The target was a bacterial DinB-like domain-containing protein.

Target sequence: MADFEAISARNRLSIEYFGLNYIHDRKKMTQSELIILNFTEIRRKSIKLWKGLPKSHYNWKPDDKAMTAIEMIRHVLEADYGWNIIINKGDMTNYSTPWKNRPFISLTDELEFAEPYRNTFLESVRQFSDRELNETEIIHPGNGDKKNLAKYLLRIGYHESVHAGQFLSYLRAMKINRPEIWV

Starting minibinder sequence: MKLTKAEREKLLEAAEFVRDHMGDNPDFRVDSKGMTEKQQDDFLARFLKAFPNKRSERLYKKLKA

Predicted starting complex, target first:
């Protein structure tokens, strides 16, 4: 009884605290906070989806030119490191992925390794003011076009969502139950 | 002065990251090791031109040397 009430009360307090702060912030949520909310919701769904991949299918791919399932997971995770360089106007000509030569052991290990790069990226996003998001120009490294920072960040969310759709198709082709990510 | 082997390898990695994550087809993966040297040079020239700064200009000159 006391153990369950203590645990439940702690969990409710933690949820209520975050919810209360979130409600107060929602009255005047900044653009960076909205973008981060979108990023964190997309990643939550990606992780739920990736947890549906059994180890026996780690190296599965639909054809010779496609990413394997675990290559796709890593592709999404390591992108946070590159995105962070780009949004801070860093020099991509000196880019080297922290994942170089790293074996894929498990999803848990991969997520633990990725966590500091994810947190660094999200903190960089959190530091941008509404004005910076609307007025700062980023050179799009794929075609050299100038893009405003907010538009660039929204494209990052789009990129991960496309890969979530691809991963759903992978699980379907593997005949594996697909985790429910629409909730 | 020409690109060193180490410089070339780092640039190919950076160009691959950009193409893989920022290209028009996110399902596309670039394998620069499967390219000829000319194909790699064209790939790197395009990357360096899309990312203009003093370092990329210097590297572009070394690529064309």
């Amino acid at each position: 009884m006391a153990d369950f009430e203590a645990i439940s009360a702690r969990n409710r307090l933690s949820i209520e605290y975050f919810g209360l702060n979130y409600i107060h912030d929602r009255k005047k949520m900044t653009q960076s906070e909205l973008i981060i909310l979108n990023f964190t919701e997309i990643r939550r769904k990606s992780i739920k989806l990736w947890k549906g991949l059994p180890k026996s299918h780690y190296n599965w791919k639909p054809d010779d030119k496609a990413m394997t399932a675990i290559e796709m997971i890593r592709h999404v995770l390591e992108a946070d490191y590159g995105w962070n360089i780009i949004i801070n106007k860093g020099d991509m000509t000196n880019y080297s992925t922290p994942w170089k030569n790293r074996p894929f052991i498990s999803l848990t290990d991969e997520l633990e390794f990725a966590e500091p790069y994810r947190n660094t990226f999200l903190e960089s996003v959190r530091q941008f003011s509404d004005r910076e998001l609307n007025e700062t120009e980023i050179i799009h490294p794929g075609n050299g076009d100038k893009k405003n920072l907010a538009k660039y960040l929204l494209r990052i969310g789009y990129h991960e969502s496309v890969h979530a759709g691809q991963f759903l198709s992978y699980l379907r082709a593997m005949k594996i139950n697909r985790p429910e990510i629409w909730v | 002065m020409k690109l060193t082997k180490a410089e070339r390898e780092k640039l190919l990695e950076a160009a691959e990251f950009v193409r893989d994550h920022m290209g028009d087809n996110p399902d596309f993966r670039v394998d620069s090791k499967g390219m000829t040297e000319k194909q790699q040079d064209d790939f790197l020239a395009r990357f360096l031109k899309a990312f203009p700064n003093k370092r990329s200009e210097r590297l572009y000159k070394k690529l064309k040397a």

All structures and binding effects described here were predicted by computation, and experiments might show otherwise.

The first candidate combined D27G and L48K. Binder Asp27, in a loop, had hydrogen-bonded to target Gln166, while Leu48 in helix 2 only grazed target Thr93. The result was a predicted loss, and the starting design was kept. No reliable pose emerged, so new contacts could not be assigned. Removing the hydrogen bond or putting a charge in place of leucine could each have been responsible.

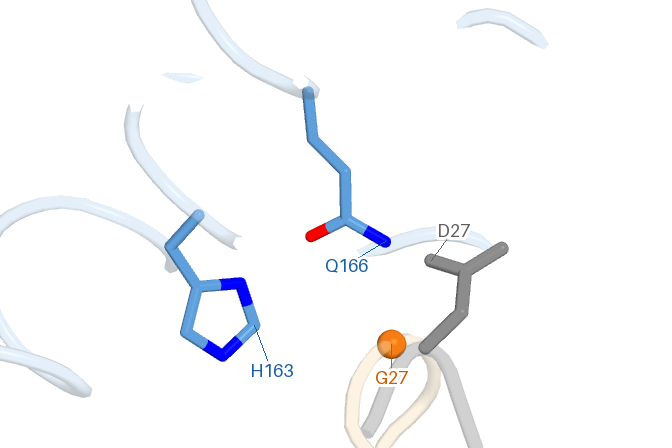
D27G near target His163 and Gln166, with the old side chain in gray, the new one in orange and target residues in blue. These views use one predicted model apiece and draw its polar contacts as dashes; a bond that most other predictions lack is treated as absent in the text.

The next candidate carried F17Y, P26A, R29H and A50G. Phe17 in helix 1 had rested against target Ala79, Gly82, Met92 and Tyr95, Arg29 against Met67, and Ala50 against Pro141; Pro26 made only glancing contacts. Predicted affinity was essentially unchanged, and the set was not adopted. Tyr17 hydrogen-bonded to target Glu78 and Tyr95, and Ala26 reached His75, but His29 and Gly50 contributed little contact. Gains and losses may have cancelled.

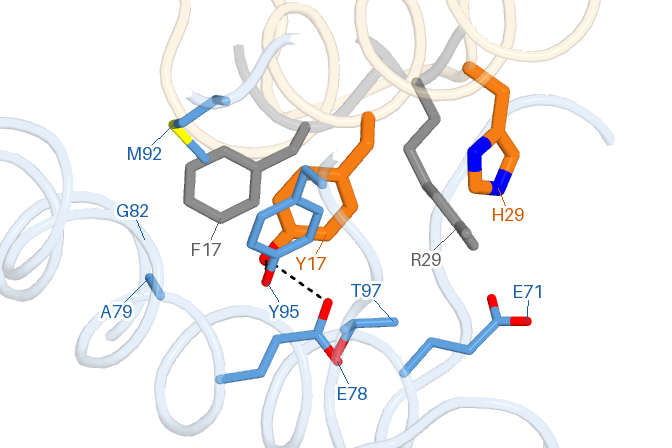
F17Y and R29H with target Glu71, Glu78, Ala79, Gly82, Met92, Tyr95 and Thr97.

R19F and L59F were then introduced together. Arg19 in helix 1 had no stable partner, and Leu59 in helix 3 lay against target Thr93. Predicted affinity increased, making this the best design so far. Phe19 packed against target Pro141 and Gly142, Phe59 retained the Thr93 contact, and binder Asn53 gained a hydrogen bond to target Asp91. Aromatic rings stack well on proline, which may explain the gain, although neither substitution was tested alone.

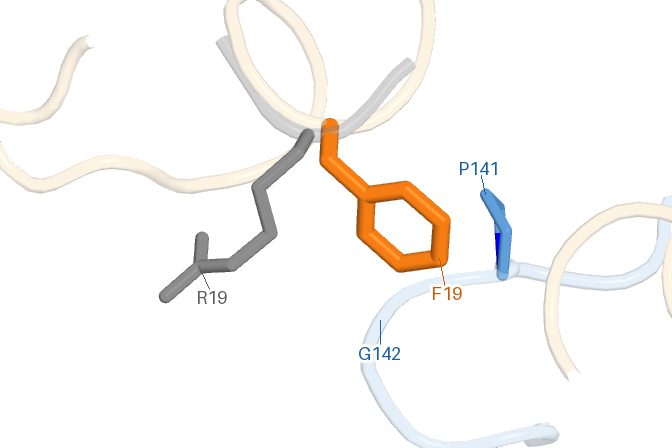
R19F beside target Pro141 and Gly142.

R55N replaced a helix 3 arginine that formed a salt bridge with target Asp91 and a hydrogen bond with Thr93. It produced a predicted gain and was carried forward. Asn55 hydrogen-bonded to Asp91 and packed against Thr93. A short amide may have engaged this target loop at less cost in flexibility than a long arginine.

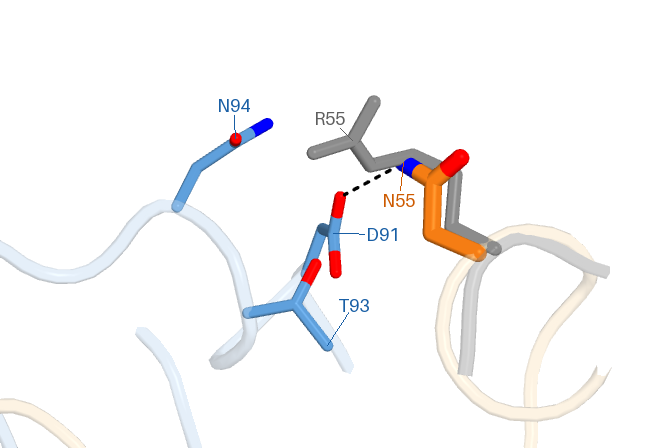
R55N with target Asp91, Thr93 and Asn94.

A14S altered a helix 1 alanine that sat against target Tyr95. Predicted affinity decreased relative to the best design so far, and alanine was retained. Ser14 formed hydrogen bonds to the backbone of target Met92 and Tyr95. In a snug site, these may not have repaid the cost of stripping water from a hydroxyl.

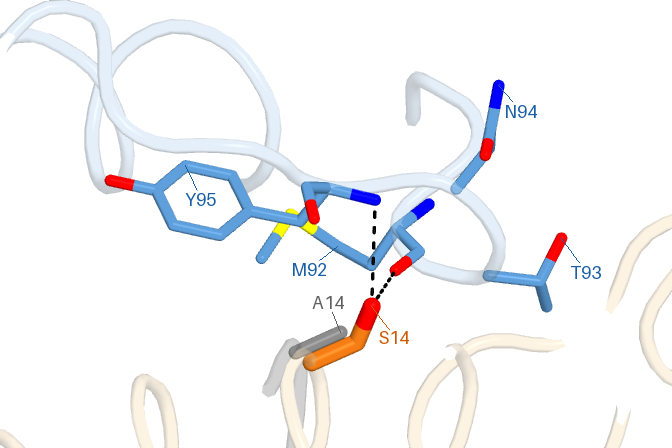
A14S beside target Met92, Thr93, Asn94 and Tyr95.

Another candidate combined F17L, F19L, D20N and A50H. Phe17 occupied the target patch around Ala79 and Tyr95, Phe19 and Ala50 both touched target Pro141, and Asp20 brushed His75 and His159. A large predicted loss followed, and the set was dropped. Leu17 kept only Tyr95 and Leu19 only Gly142, while binder His21 lost its hydrogen bonds to target His75. Asn20 remained peripheral, and His50 added a hydrogen bond to the Pro141 backbone. Reduced aromatic packing was a plausible cause, though not an isolated one.

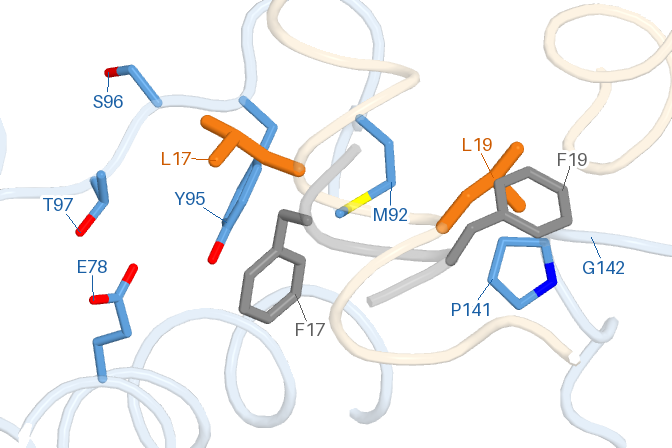
F17L and F19L with target Glu78, Met92, Tyr95, Ser96, Thr97, Pro141 and Gly142.

K10Q, M22L, F47S and K49L came next. Lys10 had touched target Asn94, and Met22 in helix 1 had nestled among Trp83, His140, Pro141 and Tyr152. In helix 2, Phe47 covered target Met92 and Thr93, while Lys49 skimmed Ile139. Predicted affinity decreased sharply, so none was kept. Gln10 gained hydrogen bonds to the target backbone, but Leu22 no longer packed against His140 or Tyr152, and neither Ser47 nor Leu49 held a steady contact. Poorer hydrophobic packing at positions 22 and 47 may have contributed.

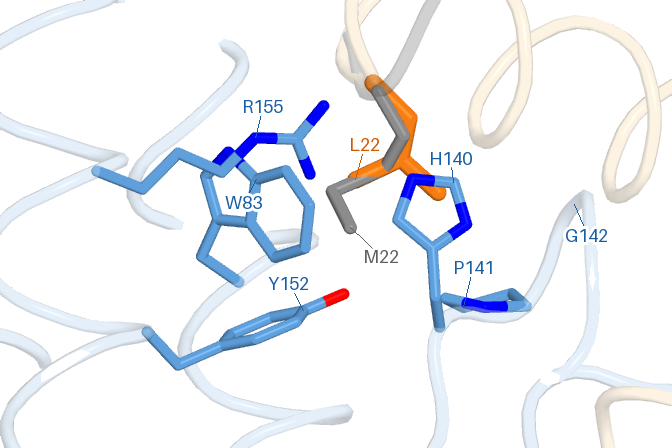
M22L among target Trp83, His140, Pro141, Gly142, Tyr152 and Arg155.

L48N changed only the helix 2 leucine that grazed target Thr93. The predicted loss was large, and leucine stayed. As with the candidate containing L48K, no dependable pose was obtained. Since Leu48 made so little target contact, its hydrophobic side chain may instead have supported the binder's own fold.

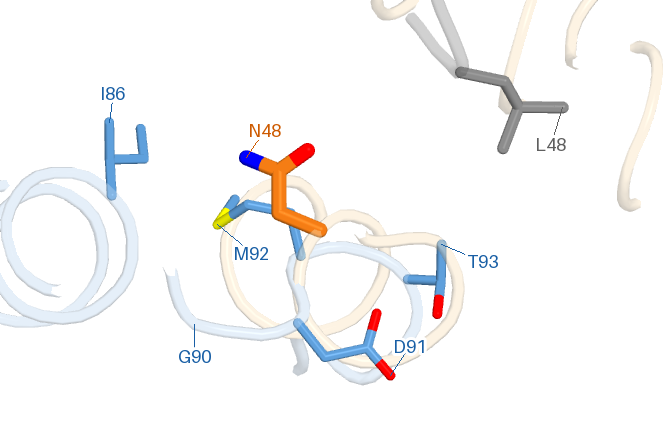
L48N, overlaid on the earlier design's pose, near target Ile86, Gly90, Asp91, Met92 and Thr93.

A14V returned to the alanine facing target Tyr95. This candidate was set aside after a steep decrease in predicted affinity. Val14 still touched Tyr95, but binder Lys10, Phe17 and His21 lost contacts with target Asn94, Ala79 and the His75 backbone, respectively. The branched side chain may have nudged helix 1 out of place. Together with A14S, this suggested a site suited to a small, nonpolar residue.

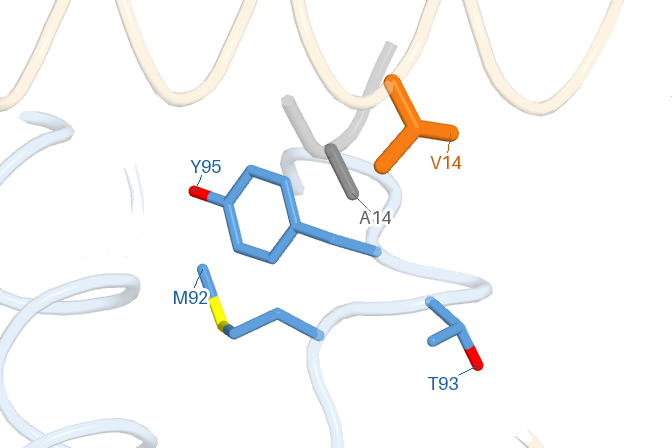
A14V beside target Met92, Thr93 and Tyr95.

The following candidate contained V18A, F28I, K38A and R46Q. Val18 in helix 1 had packed against target Pro141, Arg46 lay at the fringe of Pro141 and Gly142, and Phe28 and Lys38 had no consistent target contacts. With a predicted gain, it became the best design so far. Ala18 and Gln46 made only light contact, and Ile28 and Ala38 had no steady partners. Binder Glu13 gained packing against target Tyr95, while Phe17 lost Met92. These shifts did not clearly explain the gain or single out a substitution.

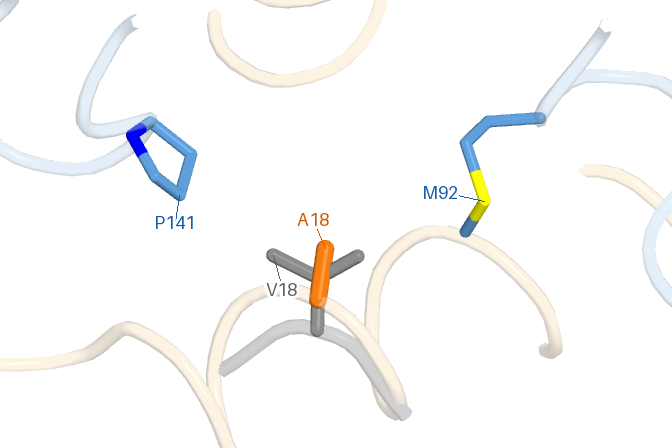
V18A near target Met92 and Pro141.

E37R reversed the charge of a helix 2 residue with no stable target contact. Predicted affinity stayed about level, and Glu37 was retained. Arg37 found no partner either, consistent with a position outside the interface.

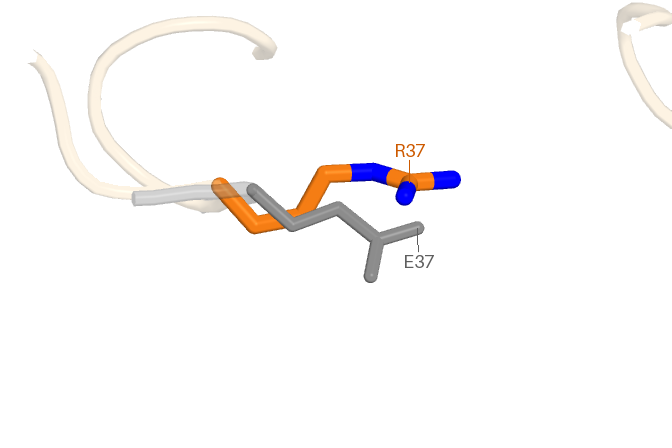
E37R, with no target residue close enough to be drawn.

M22S was paired with F51L. Met22 had packed against target Trp83, Pro141 and Tyr152, and Phe51, in a loop, against Ile86 and Met92. The pair gave a large predicted loss and was discarded. Ser22 kept a backbone hydrogen bond to target Arg155 but traded its packing partners for Asn143, and Leu51 exchanged Ile86 for Pro141. Both smaller side chains probably left hydrophobic surface less well covered, though their effects could not be separated.

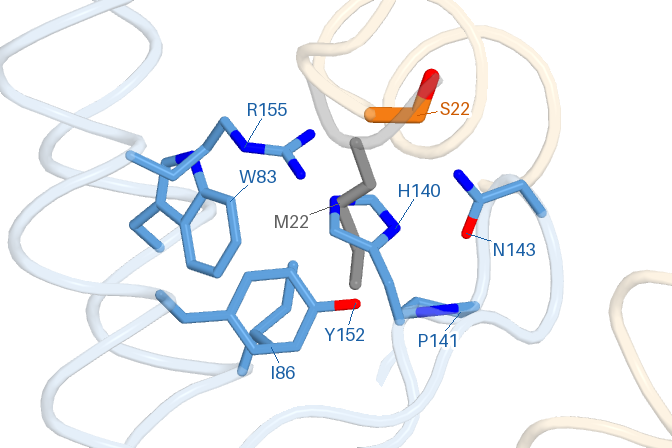
M22S with target Trp83, Ile86, His140, Pro141, Asn143, Tyr152 and Arg155.

F43M replaced a helix 2 phenylalanine that made no lasting contact with the target. Predicted affinity increased, and this candidate took over as the best design so far. Met43 made no steady contact either, so the interface offered no explanation; better packing within the binder was one possibility.

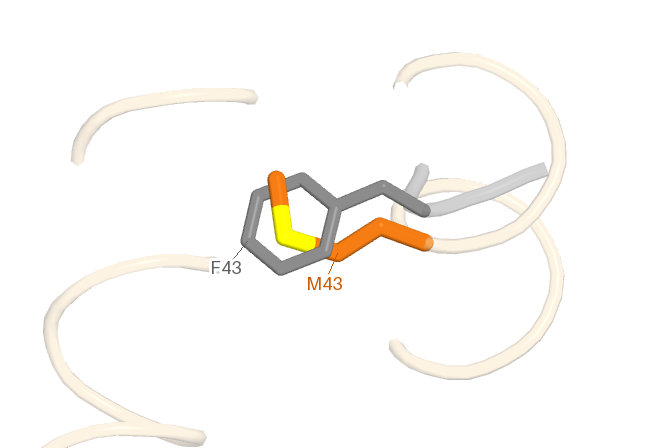
F43M, with no target residue within drawing range.

E13D, D20E, M22R and N53D were tested as a group. Glu13 had packed against target Tyr95, hydrogen-bonded to the Thr97 backbone and formed a salt bridge with Lys100. Asp20 lay loosely near target His75 and His159, Met22 filled the site by Trp83, and Asn53 hydrogen-bonded to Asp91. Predicted affinity decreased greatly, and the group was rejected. Glu20 gained contacts with target Met67 and His75, but Asp13 kept only the salt bridge, Arg22 left the hydrophobic site, and Asp53 put a negative charge beside Asp91. Binder Gly23 and Asp24 also lost their links to target Arg155. Lost packing and charge repulsion may both have mattered.

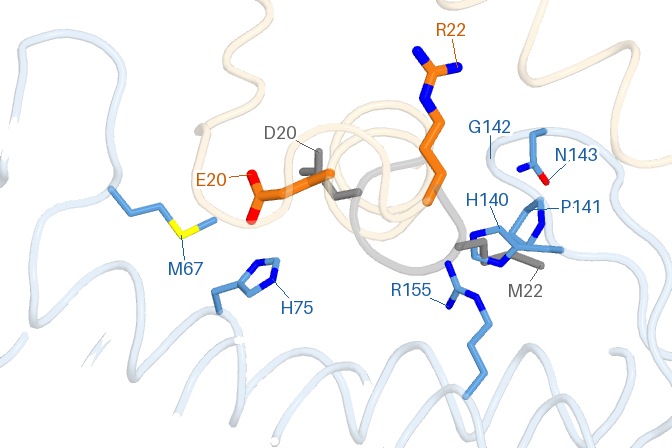
M22R and D20E with target Met67, His75, His140, Pro141, Gly142, Asn143 and Arg155.

N53S shortened the loop residue that hydrogen-bonded to target Asp91. The outcome was a predicted loss, leaving Asn53 in place. Ser53 preserved a bond to Asp91, although binder Arg29 lost contact with target His75. The contacts explained little, but the neutral amide may have fitted Asp91 better than a shorter hydroxyl or a like charge.

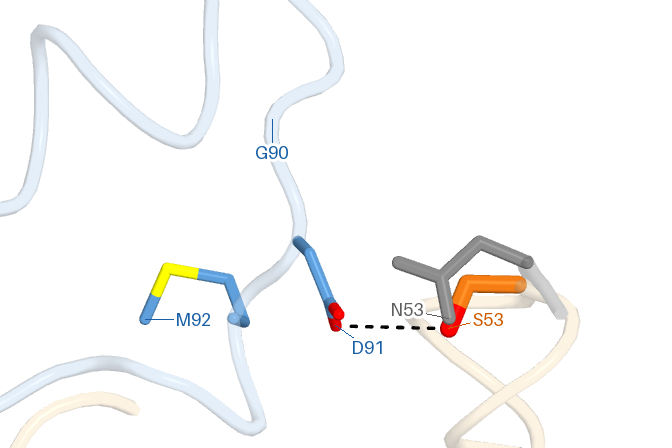
N53S near target Gly90, Asp91 and Met92.

G23E added a side chain to a loop glycine whose backbone hydrogen-bonded to target Arg155. It brought a large predicted loss and was not kept. Glu23 formed a salt bridge with Arg155 in place of the backbone bond, while binder Arg29 and Ala50 lost contact with target His75 and Ile139. Glycine may have permitted a loop shape that glutamate could not readily adopt.

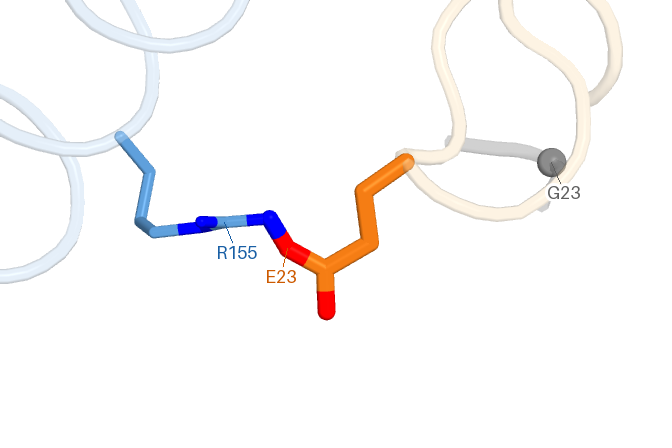
G23E beside target Arg155, with the old binder overlaid on the new pose.

The best design overall was the F43M candidate, which also carried V18A, R19F, F28I, K38A, R46Q, R55N and L59F. It showed a large predicted gain over the start, and its interface was modelled with confidence.

Final minibinder sequence: MKLTKAEREKLLEAAEFAFDHMGDNPDIRVDSKGMTEAQQDDMLAQFLKAFPNKNSERFYKKLKA

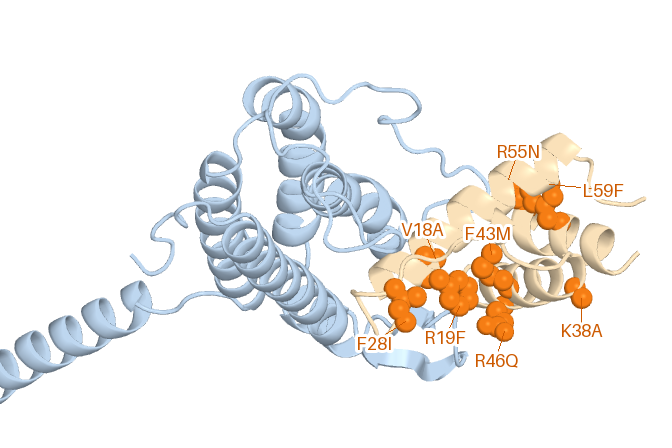
The final complex, with the target in pale blue, the binder in pale orange and side chains that differ from the start as orange spheres.

Overall, the predictions favored hydrophobic packing bordered by well-fitted polar contacts. Binder helix 1 carried much of the interface, with a small Ala14 against target Tyr95, an aromatic ring at 17 near Ala79 and Ile86, Phe19 on Pro141, and Met22 among Trp83, Pro141 and Tyr152. Binder Phe47 and Phe51 covered target Met92. The preferences at 17, 19, 22, 47 and 51 remained tentative, since those positions changed only alongside others.

Around this core, the predictions favored neutral asparagines at 53 and 55 facing target Asp91, glycine at 23 beside target Arg155, and leucine at 48 despite its slight contact. The best design also kept Glu13, Asp24 and Asp27 paired with target Lys100, Arg155 and Gln166, respectively. Changes to avoid included a larger or polar residue at 14, a polar one at 48 and, less certainly, replacing Met22 or placing an acid next to target Asp91. An added hydrogen bond or salt bridge did not by itself ensure a predicted gain.